Substitutions in a minibinder against Elastase-1

The surface of Elastase-1 that this binder covers has two neighbouring parts. One is a largely hydrophobic helix face with an asparagine just ahead of it. The other is a lysine-rich stretch that also presents a proline and a methionine. The binder is a 71-residue helical miniprotein.

Target sequence: MAESRIVNEPRSKNPLVKAIRELLEHRALWLYLLTDEAAKAGADPAAFAPAAVKRCGLFQGAELVAKGGGTNSLKSLKKGLFGKPAQMVFEMDVKDVQDDRFELEFHYCPLVKAWQKQGCTDEEISNLCDWAMCGDRGIGEAYGCDLDLPKTIARGDDVCHLIYHR

Starting binder sequence: MLLEILTSDRNAIRNKKTLEIYLEGLEEMFKDPADLDDVDRAIFKKSKSTLEKAIDAEGPDEAVAIVEAAQ

Predicted starting complex, target first:
Amino acid sequence: MAESRIVNEPRSKNPLVKAIRELLEHRALWLYLLTDEAAKAGADPAAFAPAAVKRCGLFQGAELVAKGGGTNSLKSLKKGLFGKPAQMVFEMDVKDVQDDRFELEFHYCPLVKAWQKQGCTDEEISNLCDWAMCGDRGIGEAYGCDLDLPKTIARGDDVCHLIYHR
Amino acid sequence: MLLEILTSDRNAIRNKKTLEIYLEGLEEMFKDPADLDDVDRAIFKKSKSTLEKAIDAEGPDEAVAIVEAAQ
């Protein structure tokens, strides 16, 4: 059997963190099941999943901007979406937080864990991650920012490396 | 986000032992005040108060109502 290149193991055993991770795993499961069933029905998920997930991210980003008082500062994005609970859930390392640049790393991804539990191949996980990250791109766009992803756990890297910038 | 998560599993918030475990987890999550911004502190305060009230509820239906009302 082919050995997976993906390494994705949580370090925290906090039961509240575990409960939050389980809900995120459930959301990731829906993405997999919908795209897998669409493929079985003869559709190509790559033709629609990026757009659908980005629309979700634009909606979420608009809500975050409004809750932050209408600012496009990435400091507001950090407070609204990447606070302490999210940092523990994804085992984040926040590198830099400015008005126009926000850099962080994730050392664990519950979305990837959900897909590993489904027995997805490395290629399937890579595709699902690419589609899911369109949501984060939509959030960035709501702040007038691009998102760079030089590393992802789903590609076999040791972290997800995220850089929001304008 | 924390309170939304608590309301998504009504069986969990009906169980007093589970609520106590979650409160301990919440306290550990926010234990280092130097790492917390003003939004983190507000989330902690509201979540702690909600869990404490739910733990002190007279029964599981009241505990659920307390958590749902905090949304």
């Amino acid at each position: 059997m082919a050995e997976s290149r993906i390494v994705n193991e949580p370090r925290s055993k906090n039961p509240l963190v575990k409960a939050i991770r389980e809900l995120l795993e459930h959301r990731a499961l829906w993405l997999y099941l919908l795209t897998d069933e669409a493929a079985k029905a003869g559709a190509d998920p790559a033709a629609f999943a990026p757009a659908a997930v980005k629309r979700c991210g634009l909606f979420q980003g608009a809500e975050l901007v409004a809750k932050g008082g209408g600012t496009n500062s990435l400091k507001s994005l950090k407070k609204g979406l990447f606070g302490k609970p999210a940092q523990m859930v994804f085992e984040m390392d926040v590198k830099d937080v400015q008005d126009d640049r926000f850099e962080l790393e994730f050392h664990y991804c519950p979305l990837v864990k959900a897909w590993q539990k489904q027995g997805c191949t490395d290629e399937e996980i890579s595709n699902l991650c690419d589609w899911a990250m369109c949501g984060d791109r939509g959030i960035g766009e709501a702040y007038g920012c691009d998102l760079d992803l030089p590393k992802t756990i789903a590609r076999g890297d040791d972290v997800c490396h995220l850089i929001y910038h304008r | 986000m924390l309170l939304e998560i608590l309301t998504s599993d009504r069986n969990a918030i009906r169980n007093k032992k589970t609520l106590e475990i979650y409160l301990e987890g919440l306290e550990e999550m926010f234990k280092d005040p130097a790492d917390l911004d003003d939004v983190d502190r507000a989330i902690f305060k509201k979540s702690k108060s909600t869990l404490e009230k739910a733990i002190d509820a007279e029964g599981p239906d009241e505990a659920v109502a307390i958590v749902e009302a905090a949304q």

Binder helices 1 and 2 lie against the target segment from N14 to L23 and reach across to P85 and M88. The binder's next loop and the start of helix 3 meet target K78, K79 and K84. All structures and outcomes here are computed predictions, and none is a laboratory measurement. Each variant is made from and compared with the current lead, which at first is the starting design.

1. G25->L puts a large, branched side chain on binder helix 2, where the glycine's backbone hydrogen-bonds to target N14. The modelled interface deteriorates sharply, and the binder can no longer be placed reliably on the target. The helix probably passes too close to the target here to leave room for leucine.

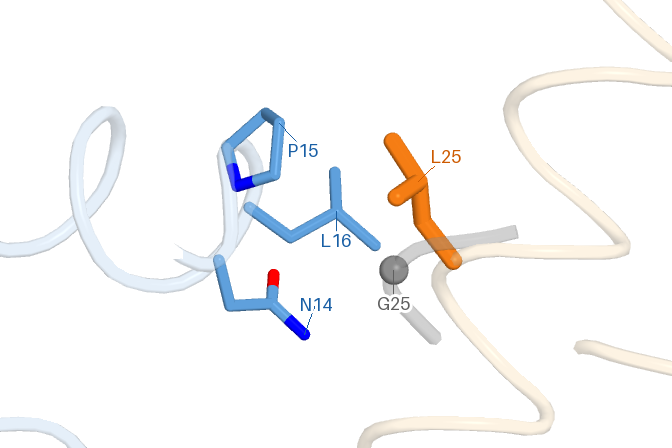
G25->L beside target N14, P15 and L16, with the old residue in gray, the new side chain in orange and target residues in blue. In every panel, a dashed line is a polar contact in that particular model; the discussion ignores those that don't recur across predictions.

2. K53->E reverses a charge on binder helix 3, at a lysine with no consistent target contact. The modelled interface is essentially unchanged, and the substitution is not kept. Glutamate does not engage the target either, so the site is probably too remote for its charge to matter.

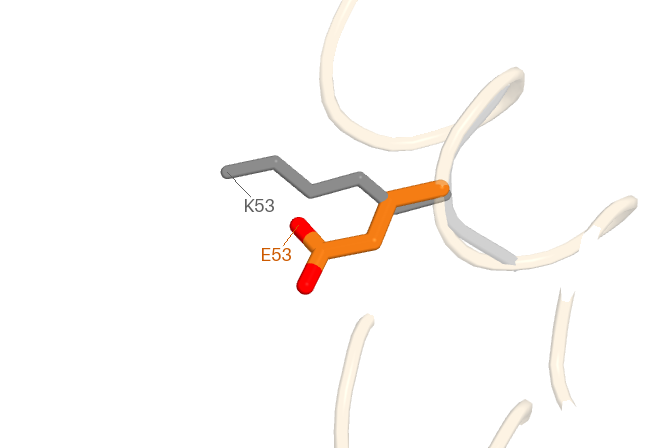
K53->E, with no target residue near enough to be shown.

3. L26->D replaces the helix 2 leucine that rests against target L16 with a short acidic residue. A large deterioration of the modelled interface follows, leaving no dependable arrangement of the two proteins. Aspartate likely both removes hydrophobic packing and forces a charge against a nonpolar surface, where nothing compensates for the water it must shed.

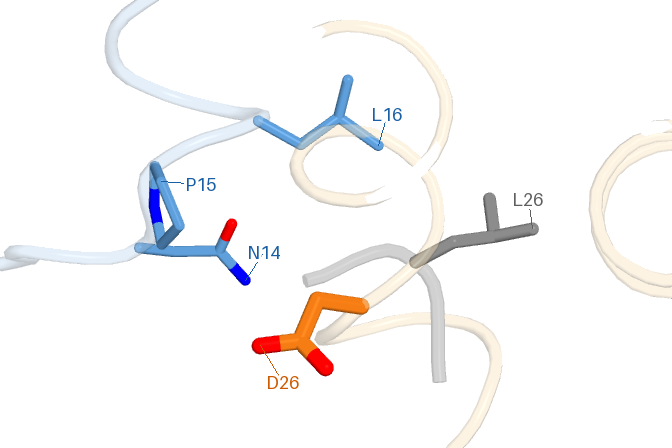
L26->D near target N14, P15 and L16, with the variant superimposed on the earlier design's pose.

4. D40->N exchanges an acid for an amide of similar shape in binder helix 3. The aspartate lies against target K84 and hydrogen-bonds to its backbone. The modelled interface deteriorates greatly. Asparagine retains a backbone hydrogen bond but not the packing, while binder L36 loses contact with target K84 and binder D37 loses its salt bridge to target K78. The carboxylate appears to help hold the adjoining loop against these lysines.

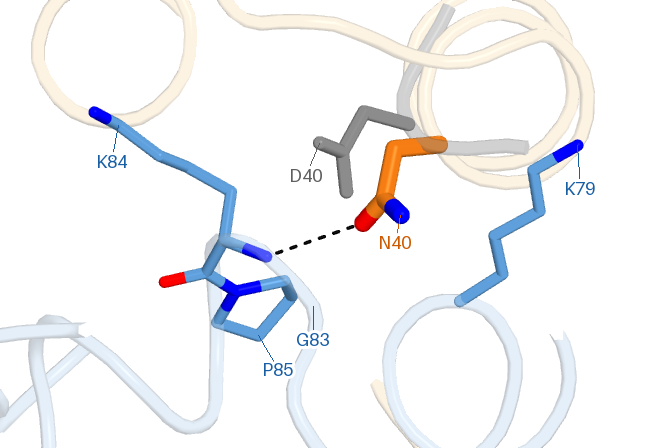
D40->N with target K79, G83, K84 and P85.

5. E20->K turns a negative charge positive on binder helix 2, where the glutamate has no lasting contact with the target. This makes little difference to the modelled interface, and the current lead stands. Lysine finds no partner either, which suggests that this position lies outside the contact face of the helix.

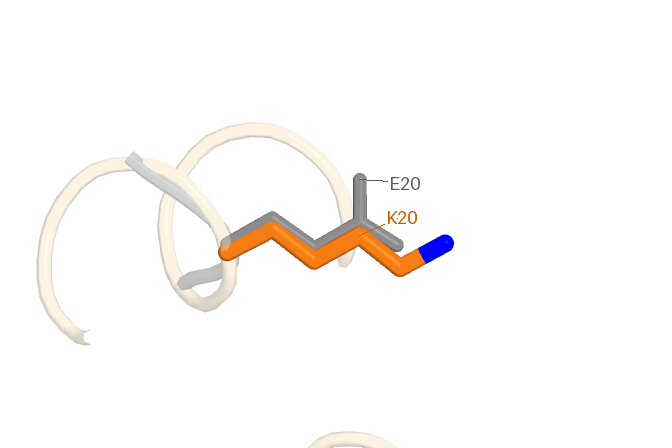
E20->K, with no target residue within drawing range.

6. V39->W greatly enlarges a helix 3 side chain that touches target K79. The modelled interface holds level, so valine stays. Tryptophan maintains the K79 contact and spreads onto target K67, G68 and G80. The wider footprint brings no evident benefit, perhaps because lysines and glycines offer the ring no real hydrophobic pocket.

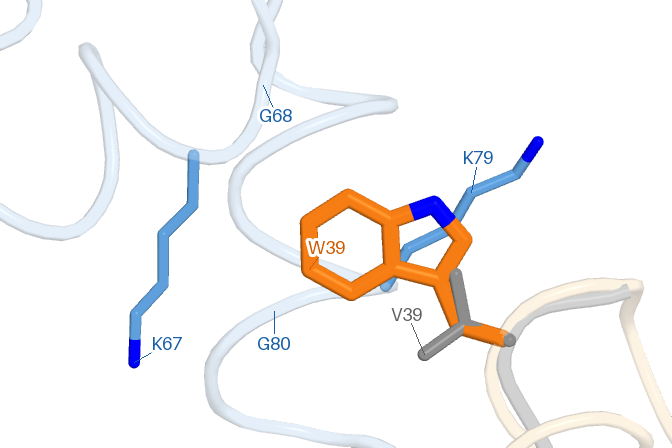
V39->W with target K67, G68, K79 and G80.

7. D38->E lengthens by one methylene group the helix 3 acid that forms a salt bridge with target K79. There is no appreciable change in the modelled interface, and aspartate is retained. Glutamate preserves the bridge and also packs against K79. A flexible lysine can presumably meet a carboxylate at either distance.

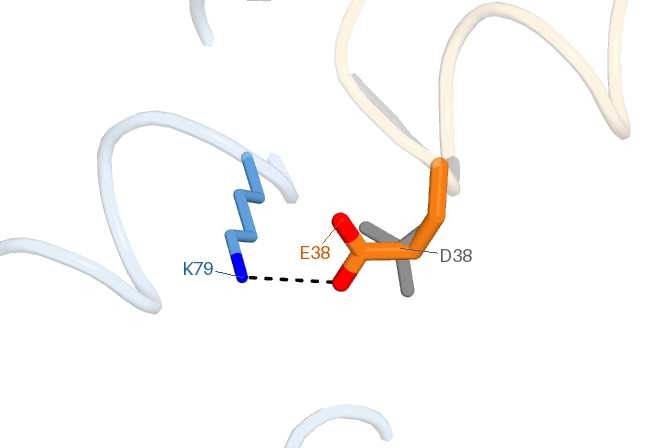
D38->E beside target K79.

8. M29->Q places a polar side chain of similar length on binder helix 2, where methionine nestles among target L16, P85 and M88. The modelled interface deteriorates severely, and the prediction yields no trustworthy docking position. These nonpolar neighbours probably suit methionine's thioether much better than an amide that needs hydrogen-bond partners.

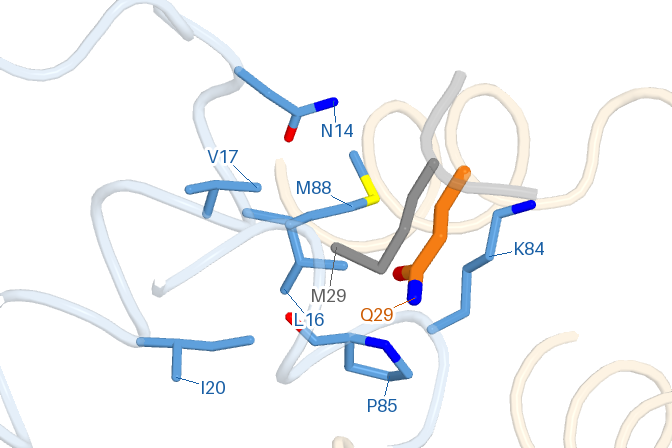
M29->Q among target residues including N14, L16, P85 and M88.

9. M29->S shortens the same binder methionine, in contact with target L16, P85 and M88, to a small hydroxyl-bearing residue. Again the modelled interface deteriorates by a wide margin. Serine still touches M88 and hydrogen-bonds to target N14, but the L16 and P85 contacts disappear, as does the bond from binder E28 to N14. Together, the two substitutions suggest that this site needs hydrophobic bulk, which a new hydrogen bond does not replace.

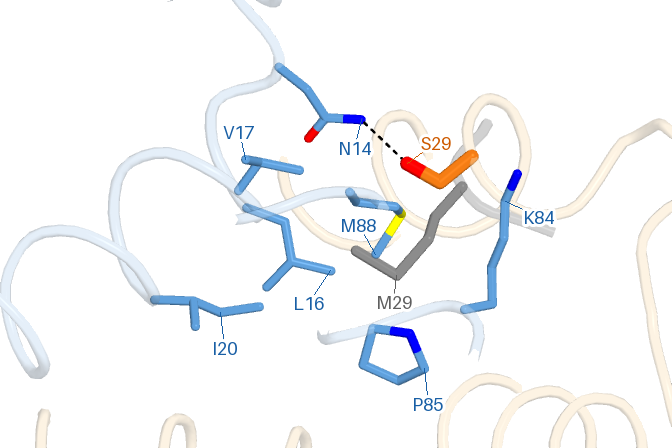
M29->S among target residues including N14, L16, P85 and M88.

10. D37->F introduces an aromatic ring into the binder loop, at an aspartate that pairs with the charge of target K78 and leans on K79. The result is a steep deterioration of the modelled interface. The binder shifts, and phenylalanine lies against target K67, G68, K79 and G80. Binder E28 gains contact with target M88, and binder M29 with V17 and I20, but binder L2 leaves target I20 and P85, and binder S8 leaves L23. The lost salt bridge may have helped orient the binder, although the ring's bulk could also drive the shift.

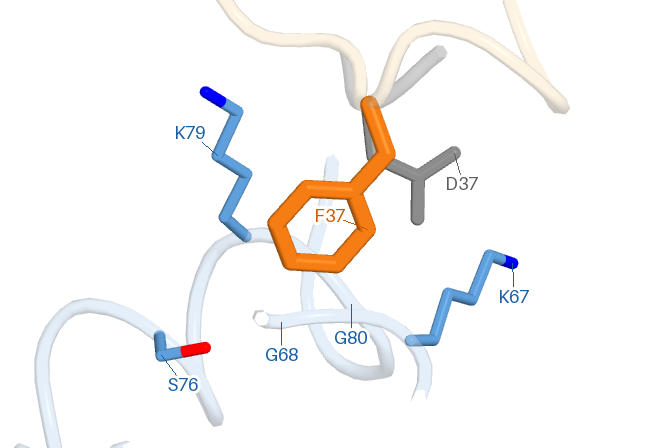
D37->F with target K67, G68, S76, K79 and G80, the earlier binder being superimposed on the new pose.

11. L26->E puts an acid longer than aspartate in place of the binder leucine that meets target L16. The modelled interface deteriorates, though less than with L26->D. Glutamate still touches L16, but binder Y22 no longer does, and binder L2 and S8 lose target P85 and L23, respectively. The extra methylene may preserve some packing, yet both acids seem ill suited to this nonpolar spot.

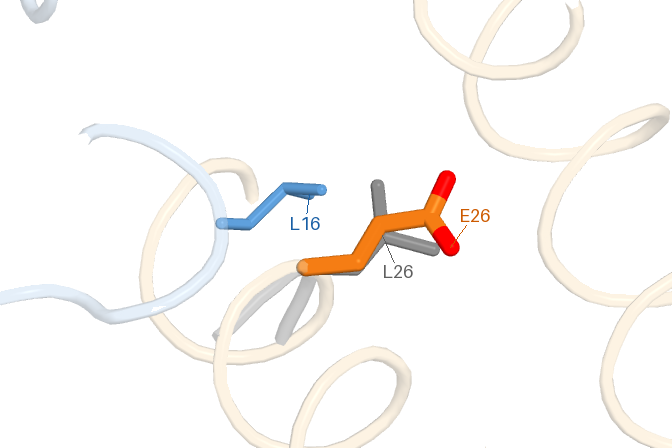
L26->E beside target L16.

12. I5->W installs a bulky aromatic residue on binder helix 1, where isoleucine contacts target I20 and L23. The modelled interface stays much as it was, and the starting design remains the current lead. Tryptophan touches the same residues, so the site apparently accommodates a larger hydrophobe without profiting from it.

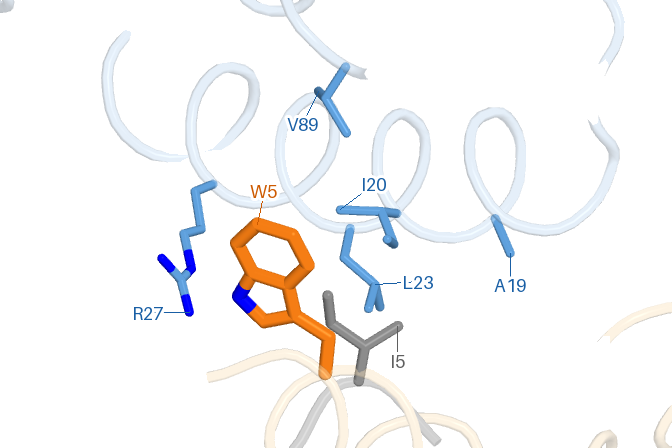
I5->W with target A19, I20, L23, R27 and V89.

13. D9->L replaces a helix 1 aspartate that has no regular target partner with a hydrophobic residue. The modelled interface improves, and this variant becomes the current lead. Leucine reaches target L23, while binder L2 gives up its contacts with target I20 and P85. The gain may come from the new packing, from removing a charge beside a hydrophobic surface, or from both.

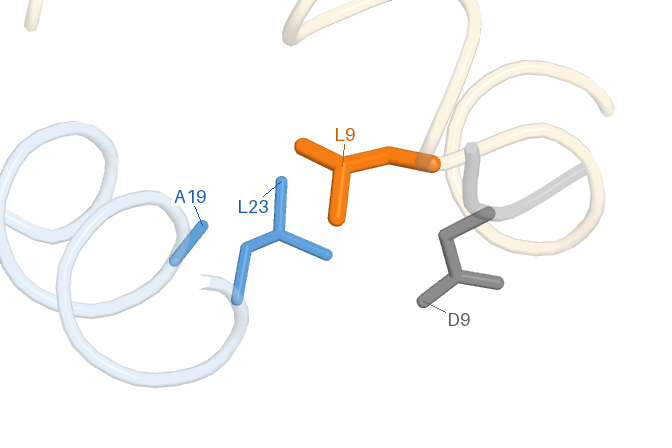
D9->L near target A19 and L23.

14. E28->Q neutralizes the helix 2 glutamate that hydrogen-bonds to target N14. The modelled interface is about as good as that of the current lead, which keeps its glutamate. Glutamine only grazes N14, suggesting that neither the charge nor this particular hydrogen bond contributes much.

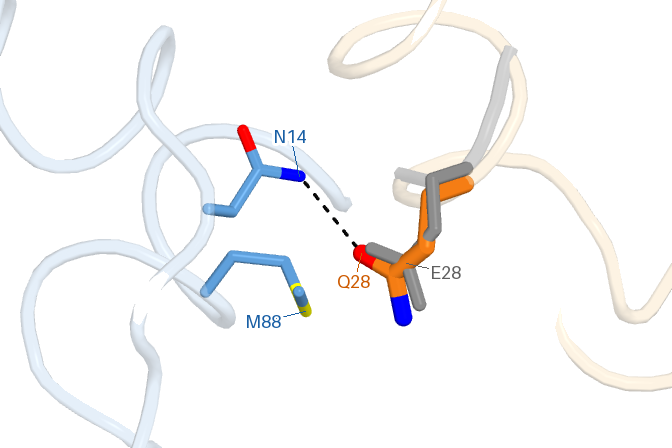
E28->Q with target N14 and M88.

15. S8->V exchanges a small polar residue on binder helix 1, in contact with target L23, for a branched nonpolar one. The modelled interface improves, and V8 joins L9 in the current lead. Valine fits against target L16, A19, I20 and L23, probably filling a hydrophobic hollow that serine leaves largely open. Nearby, binder M1 picks up target P85 and A86, and binder E4 picks up L23. Binder I5, L9 and F30 lose their contacts with target I20, L23 and K84, respectively, so even a small substitution can redistribute the packing around it.

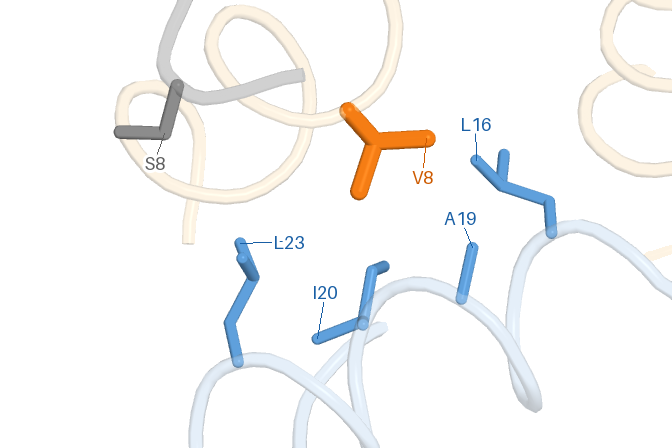
S8->V with target L16, A19, I20 and L23, the earlier binder being superimposed on the new pose.

16. D35->Y puts a neutral aromatic residue in the binder loop, in place of an aspartate salt-bridged to target K84. The modelled interface neither improves nor deteriorates appreciably, and the substitution is set aside. Tyrosine makes no persistent target contact. The bridge thus seems dispensable, possibly because binder D40 also engages K84.

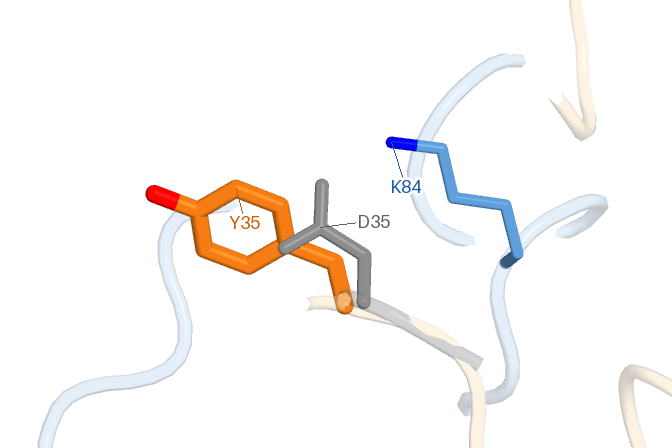
D35->Y beside target K84.

17. V39->L modestly extends the helix 3 valine that rests on target K79. With the modelled interface effectively the same, the current lead is retained. Leucine simply takes over the K79 contact. As with tryptophan, extra hydrophobic bulk appears to earn nothing here.

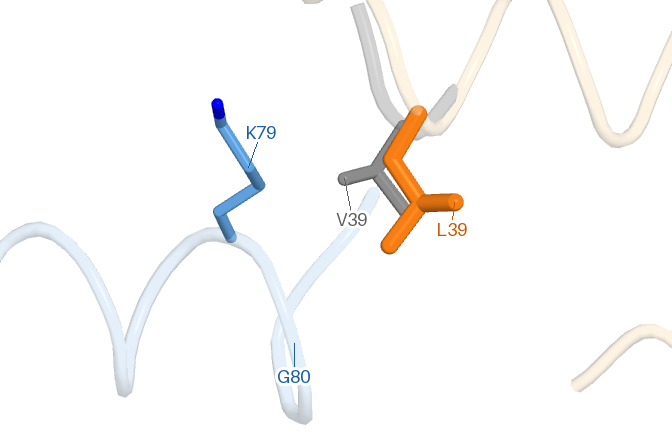
V39->L with target K79 and G80.

18. G25->S adds a small polar side chain at the helix 2 glycine whose backbone bonds to target N14. The modelled interface shows no real change, and glycine stays. Serine preserves the backbone hydrogen bond and touches target L16. The contrast with G25->L suggests a limit on size here rather than a strict need for glycine.

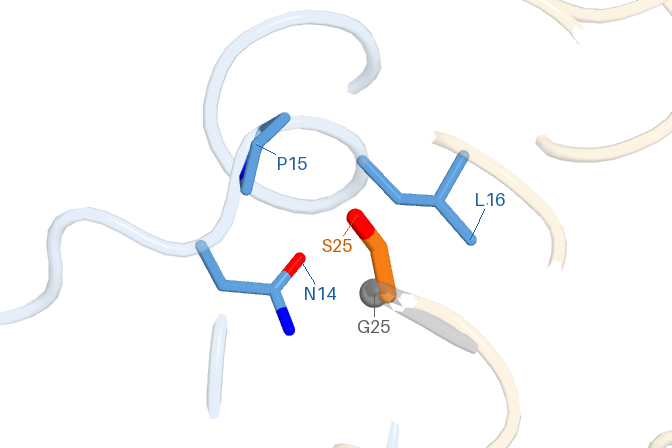
G25->S with target N14, P15 and L16.

The best design overall carries D9->L and S8->V. Its modelled interface is greatly improved over that of the starting design and is predicted with confidence.

Final binder sequence: MLLEILTVLRNAIRNKKTLEIYLEGLEEMFKDPADLDDVDRAIFKKSKSTLEKAIDAEGPDEAVAIVEAAQ

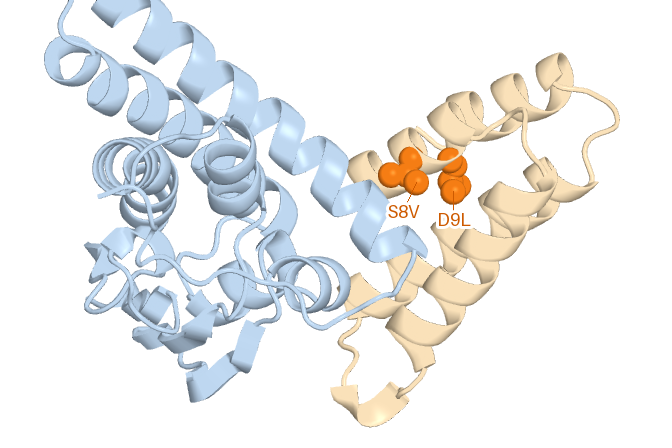
The final complex, with the target in pale blue, the binder in pale orange and the side chains introduced by S8->V and D9->L as orange spheres.

Against this target, the predictions favor hydrophobic cover for the helix face formed by L16, A19, I20 and L23. On binder helix 1, that means valine at position 8 and leucine in preference to aspartate at 9, although L9 has no steady target contact in the final model. On helix 2, they favor leucine at 26, against target L16, and methionine at 29, spanning target L16, P85 and M88. Binder position 25 is best kept small, as glycine or serine, with its backbone bonded to target N14.

At the target's lysine-rich stretch, the predictions favor aspartate at binder positions 37 and 40, engaging target K78 and the backbone of K84, respectively. Binder position 38 accepts either acid, and positions 5, 20, 28, 35, 39 and 53 tolerate the substitutions tried without gaining from them. The changes to avoid, by these predictions, are bulk at 25, an acid at 26, a polar residue at 29, and loss of the carboxylate at 37 or 40.